Scientist: The target is a hemerythrin domain-containing protein from Raineyella.

Target sequence: MVERTIVPILEAEHQLIDEDIERFASGSISVEEFRRSMDLLRRHIYVEEAMMFPQLREAGLMMPIMVMEREHGEIWGLLDALDAEIADDSASTDVSKNLEALTTLLASHNAKEEPIVYPVTTTALSDFDAQVVKDFLASGTMPYGWTCAKAT

Starting binder: DLERLEREERYLERRLDSIPRSAKNDYRFVKDFYLKAVAAAGGSGEEKALLERQFLTFKFLFKFGNPRSKRRLTRELREVRREIRRARRQ

Colleague: All the structures and binding effects we discuss are computed predictions, not measurements.

Scientist: The first round makes Q54M, F55R and F62L in the binder's second helix. Gln54 rests against the target's Gly60, Met62 and Met63, Phe55 against Met63, and Phe62 against Pro64, Val67 and Ile116. What happens?

Colleague: A large predicted loss, with no reliable pose. Removing aromatic rings and putting a charge beside methionine may spoil the hydrophobic packing.

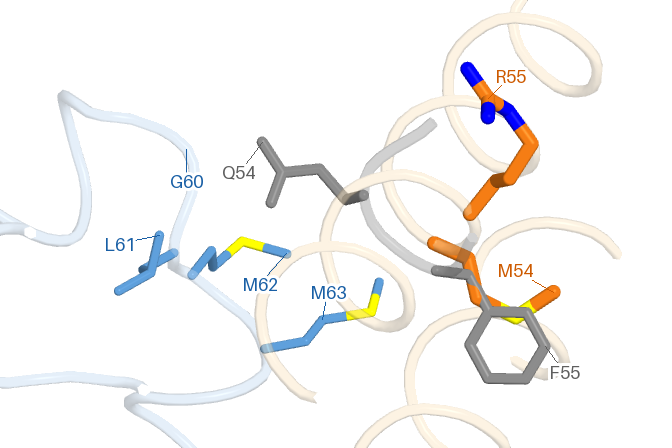
Q54M and F55R overlaid on the earlier pose near target Gly60 to Met63, with old side chains gray, new ones orange and target residues blue. Only one of the repeated predictions is pictured each time, with dashes for its possible hydrogen bonds; only those that persist from model to model count as bonds in the text.

Scientist: What about N25Q, F29H and F55V? In the first helix, Asn25 grazes target Arg70, and Phe29 lies across Met66, Val67 and Arg70. Phe55 contacts Met63.

Colleague: Computed binding drops sharply, and the placement becomes uncertain. Polar histidine and small valine probably cover those greasy side chains poorly.

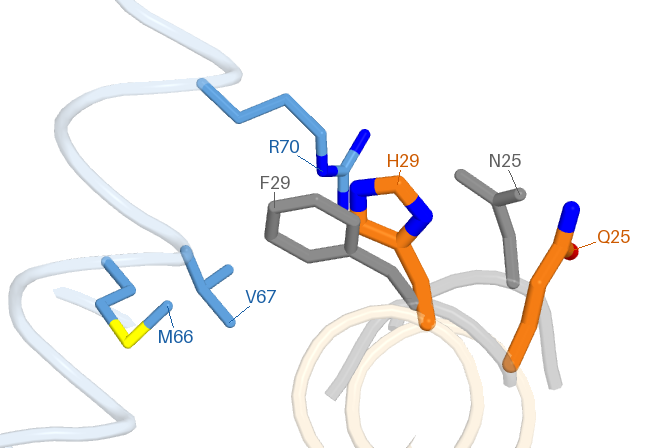
F29H and N25Q beside target Met66, Val67 and Arg70.

Scientist: Next come F29S, F55Y and L61Y, replacing the same two phenylalanines and the binder's Leu61, which touches target Ile116.

Colleague: This is expected to be a much weaker binder, again without a dependable pose. Serine would leave the Met66 patch bare, though any of the edits could contribute.

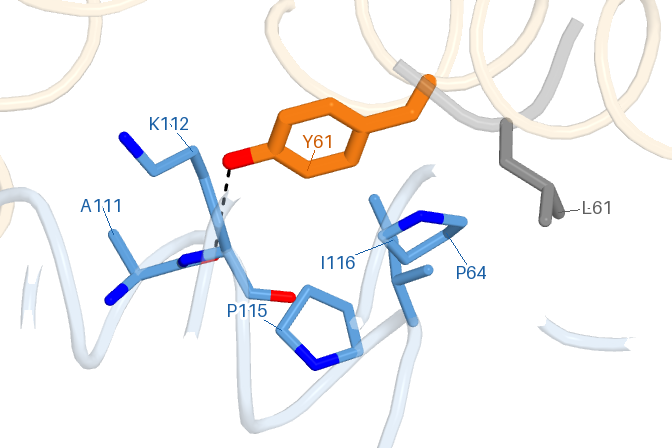
L61Y near target Pro64, Pro115 and Ile116.

Scientist: And R15M with F62Y? Arg15 forms a salt bridge with target Glu114, and Phe62 sits on Pro64, Val67 and Ile116.

Colleague: A large predicted gain makes this the incumbent. Met15 settles against target Ala107, Asn110 and Ala111, while Tyr62 keeps Ile116. Binder Arg4 also pairs with target Glu19, and Tyr11 hydrogen-bonds to Asn110. Methionine plausibly suits the alanine-rich surface better than a charge, but the two edits share the credit.

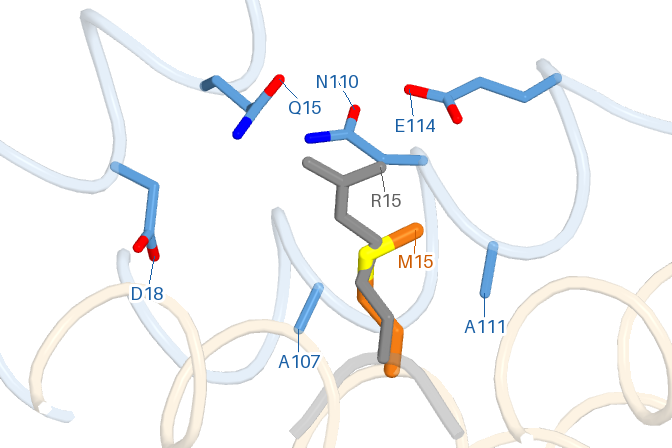
R15M with target Ala107, Asn110, Ala111 and Glu114.

Scientist: On that incumbent, take R7L, R68M and R72E. Arg7 pairs with target Glu19 and lies along Glu22 and Arg23. Arg68 has no lasting contact, and Arg72 pairs with target Glu11.

Colleague: The modelled interaction gets far weaker, and no trustworthy pose emerges. Lost salt bridges, plus a glutamate where the target is already acidic, are a likely cause.

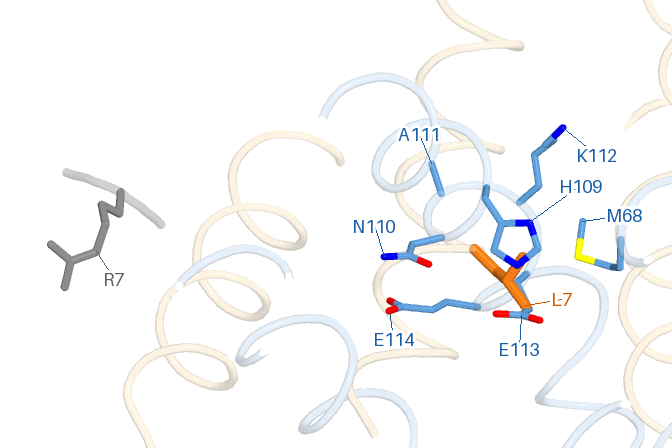
R7L superimposed on the earlier pose, with target His109 to Glu114.

Scientist: How do Y11F, V30S and F55I fare? Tyr11 leans on target Gln15 and Asp18 and hydrogen-bonds to Asn110. Val30 and Phe55 both touch Met63.

Colleague: They bring a heavy predicted loss and leave the docking unresolved. Removing the tyrosine hydroxyl while thinning the cover over Met63 could weaken both ends of the interface.

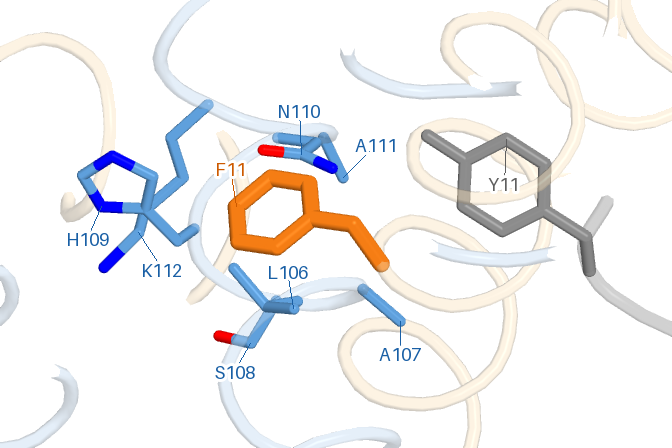
Y11F overlaid on the earlier pose, with target Leu106 to Lys112.

Scientist: Then F29L, F33Y and Q54M. Phe29 covers target Met66, Val67 and Arg70, and Phe33 meets Met63 and Met66. Gln54, nestled by Gly60 and Met63, hydrogen-bonds to the Met62 backbone.

Colleague: Computed binding falls steeply, with no settled pose. Methionine cannot replace that hydrogen bond, and the other edits alter the rings facing Met66, so the cause is ambiguous.

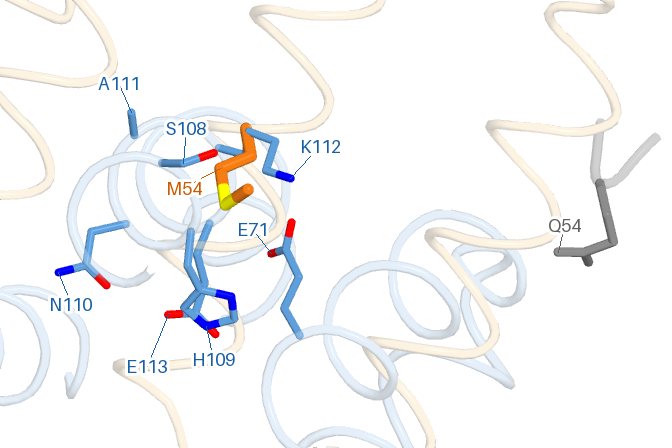
Q54M superimposed on the earlier pose, with target Glu71 and Ser108 to Glu113.

Scientist: Consider E8K, F55Y and S69Q. Glu8 hydrogen-bonds to target Gln15, and Phe55 touches Met63. Ser69 contacts Pro115 and hydrogen-bonds to the Ala111 backbone.

Colleague: This is expected to be a stronger binder, and it becomes the incumbent. Lys8 lies against Gln15, Tyr55 keeps Met63, and Gln69 keeps Pro115. Binder Arg14 gains a salt bridge to target Glu22, while Arg7 loses its own to Glu19. Added positive charge may suit this acidic helix. F55Y also appeared in the third round, so its effect there cannot be read from that combination.

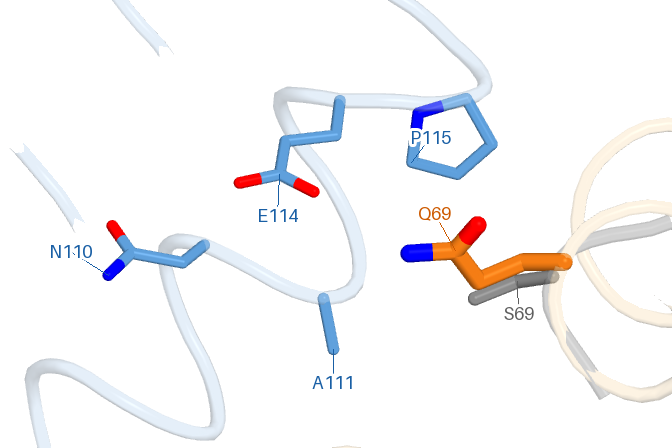
S69Q beside target Asn110, Ala111, Glu114 and Pro115.

Scientist: From there, what about R4I, R7A and R10Y? Arg4 pairs with target Glu19 and Arg10 with Glu22, while Arg7 runs along Glu22 and Arg23.

Colleague: The predicted loss is large, and the binder finds no convincing position. Stripping arginines from opposite the glutamates probably removes attraction that holds the first helix.

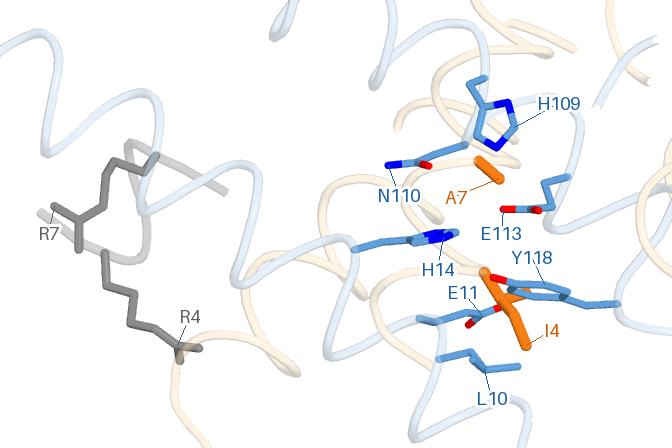
R7A and R4I overlaid on the earlier pose, with target residues including Glu11, His14 and Asn110.

Scientist: Now L51E and Y55I. Leu51 only brushes target Met62 and Met63, and Tyr55 rests on Met63.

Colleague: The modelled interaction weakens greatly. Ile55 still reaches Met63 and Glu51 skims it, but binder Phe33 loses both methionines, and the Arg4 salt bridge goes. A nearby charge and a missing ring may unsettle this hydrophobic cluster.

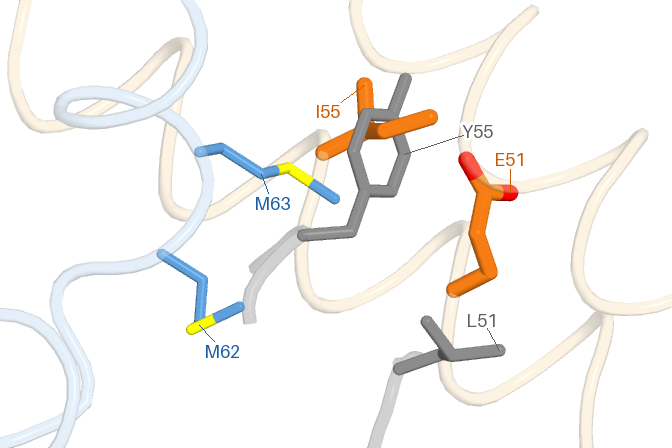
Y55I and L51E next to target Met62 and Met63.

Scientist: And R10H with F29I? Arg10 pairs with target Glu22, and Phe29 spans Met66, Val67 and Arg70.

Colleague: Expect a much weaker binder. His10 makes a hydrogen bond to Glu22 in place of the salt bridge, and Ile29 retains only Arg70. Isoleucine seems to lack the breadth for this patch, although the lost charge may matter too.

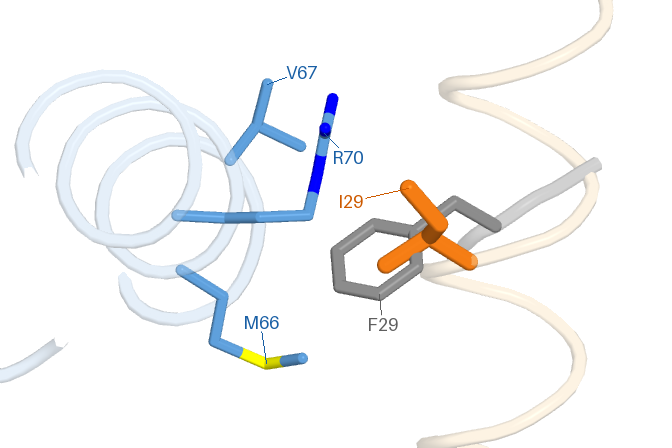
F29I with target Met66, Val67 and Arg70.

Scientist: Take K8S, D26E and Q69E. Lys8 touches target Gln15, and Gln69 touches Pro115. Asp26 contacts Val67 and pairs with Lys112, close to Glu71.

Colleague: Computed binding goes down a long way. Ser8 hydrogen-bonds to Gln15, but Glu26 loses the salt bridge and Val67 while staying near Glu71, and Glu69 sits near target Glu114. Charge repulsion and poorer pairing are plausible reasons.

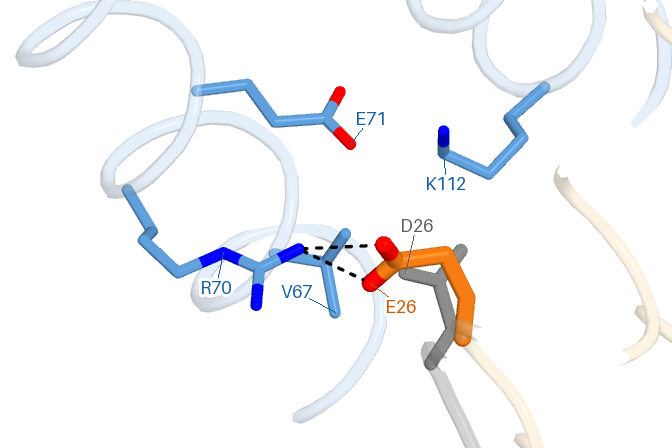
D26E among target Val67, Arg70, Glu71 and Lys112.

Scientist: What do Y11F and S22T do? Tyr11 has its contacts with target Gln15, Asp18 and Asn110, and Ser22 sits against Lys112.

Colleague: They give a predicted loss. Phe11 moves to target Thr103, Thr104 and Ala107, and Thr22 only grazes Ser108. The hydroxyl may have held Tyr11 in place, though threonine's branching could also disturb the fit.

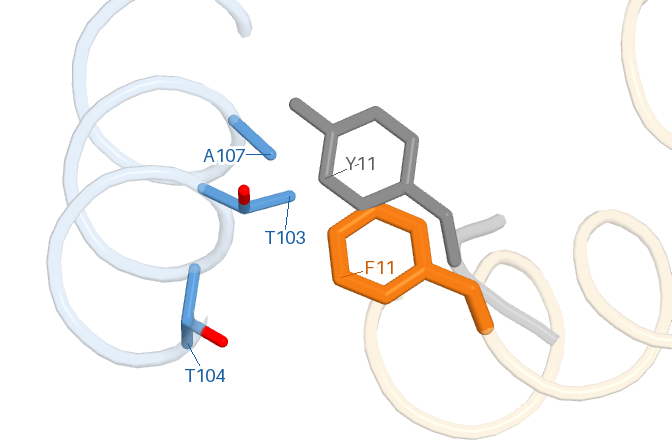
Y11F near target Thr103, Thr104 and Ala107, with the old binder overlaid on the new pose.

Scientist: How about S18H and L61F? Ser18 touches target Ser108, and the binder's Leu61 touches the target's own Leu61.

Colleague: The modelled interaction gets weaker. His18 reaches target Thr104, Ala107 and Ser108, and Phe61 adds Ile116 and Val120, but Arg4 loses Glu19. The extra contacts don't explain the decline; the bulk may nudge the helices out of place.

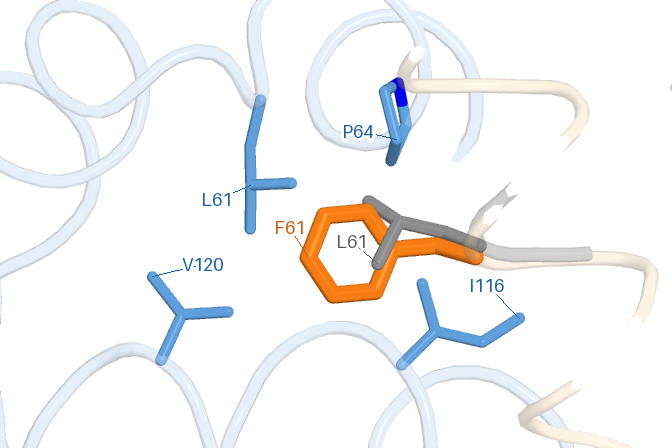
L61F with target Leu61, Pro64, Ile116 and Val120.

Scientist: Next are S22R and F33I. Ser22 lies by target Lys112, and Phe33 covers Met62, Met63 and Met66.

Colleague: Computed binding goes down. The binder shifts, with Arg22 on target Thr104 and Ala107, and Ile33 trading Met62 for Val67. A long positive side chain may fit badly beside Lys112, but losing the ring could also drive the move.

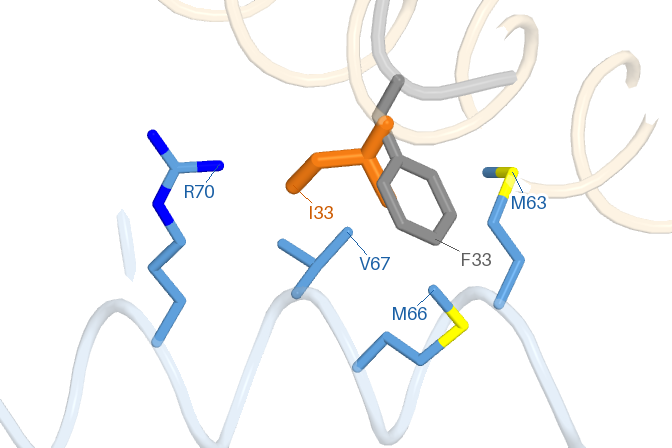
F33I near target Met63, Met66, Val67 and Arg70, with the old binder overlaid on the new pose.

Scientist: And R7L, R10L and S18V? Arg7 lies along target Glu22 and Arg23, Arg10 pairs with Glu22, and Ser18 meets Ser108.

Colleague: A large predicted loss follows, without a credible pose. Hydrophobic side chains probably make poor partners for these charged and polar residues.

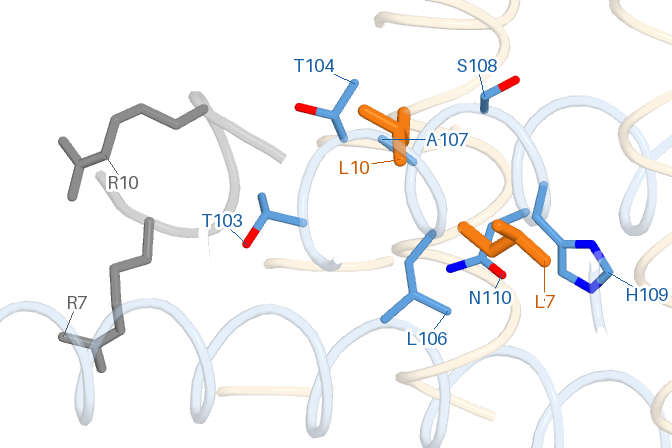
R7L and R10L superimposed on the earlier pose, with target residues including Thr103, Ala107 and Asn110.

Scientist: What about F29W with N66L? Phe29 covers target Met66, Val67 and Arg70, while Asn66 just brushes Ile116.

Colleague: The modelled interaction gets stronger, giving a new incumbent. Trp29 keeps the same partners, and Leu66 lies against target Lys112 and Ile116. Binder Ile19 now touches Ala111, whose backbone hydrogen-bonds to Gln69. A broader ring and a nonpolar neighbour for Ile116 probably bury more surface, though neither edit is tested alone.

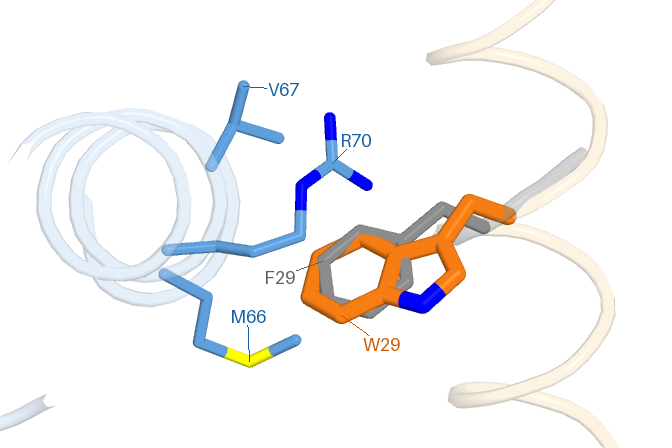
F29W against target Met66, Val67 and Arg70.

Scientist: On that design, try R4Y and Q54S. Arg4 pairs with target Glu19. Gln54 contacts Gly60, Met62 and Met63 and hydrogen-bonds to the Met62 backbone.

Colleague: Computed binding is essentially unchanged, so the incumbent stays. Tyr4 hydrogen-bonds to target Gln15, and Ser54 keeps only Met63. Binder Arg7 takes over the Glu19 salt bridge, which may compensate. Neither original side chain looks indispensable.

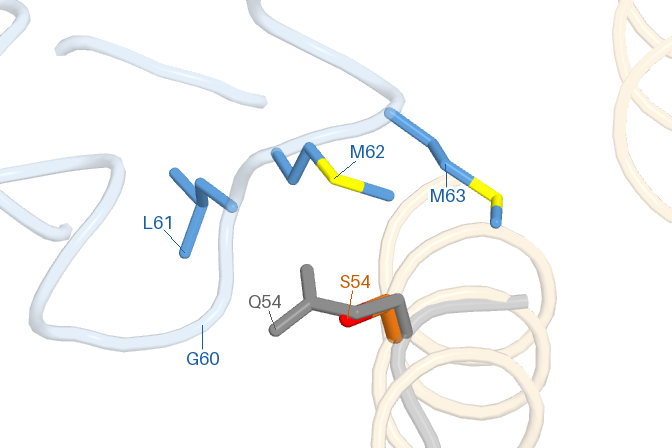
Q54S beside target Gly60 to Met63.

Scientist: Which design comes out best overall?

Colleague: The one carrying E8K, R15M, F29W, F55Y, F62Y, N66L and S69Q. It has a confidently modelled interface and is expected to be a much stronger binder than the start.

Final sequence: DLERLERKERYLERMLDSIPRSAKNDYRWVKDFYLKAVAAAGGSGEEKALLERQYLTFKFLYKFGLPRQKRRLTRELREVRREIRRARRQ

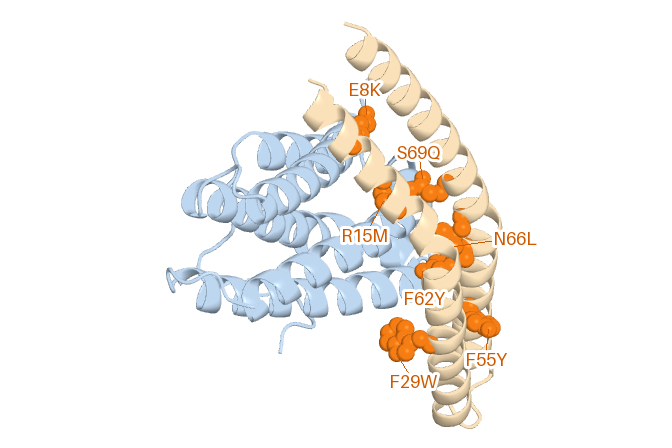
The final complex, with the target pale blue, the binder pale orange and side chains that differ from the start as orange spheres.

Scientist: So what does this target want from a binder?

Colleague: The predictions favor broad hydrophobic cover over the target's Met62, Met63, Pro64, Met66 and Val67. The binder supplies it with Trp29, Phe33, Tyr55 and Phe58, helped by Val30 and Tyr34. Nearby, binder Leu61, Tyr62 and Leu66 surround target Ile116, and Met15 offers a nonpolar chain to Ala107 and Ala111.

They also favor positive charge opposite the target's acids: Arg10 and Arg14 at Glu22, Arg4 or Arg7 at Glu19, and Arg72 at Glu11 and Glu114. Between these regions, the preferred designs keep Tyr11's hydroxyl for target Asn110, small serines at binder positions 18 and 22, and the short Asp26 for target Arg70 and Lys112.

They disfavor shrinking the rings at binder positions 29, 33 and 55, neutralizing Arg7 and Arg10, enlarging those serines, and adding acids near target Met63 or Glu114. Every round combines edits, so these preferences are inferred from patterns rather than isolated effects.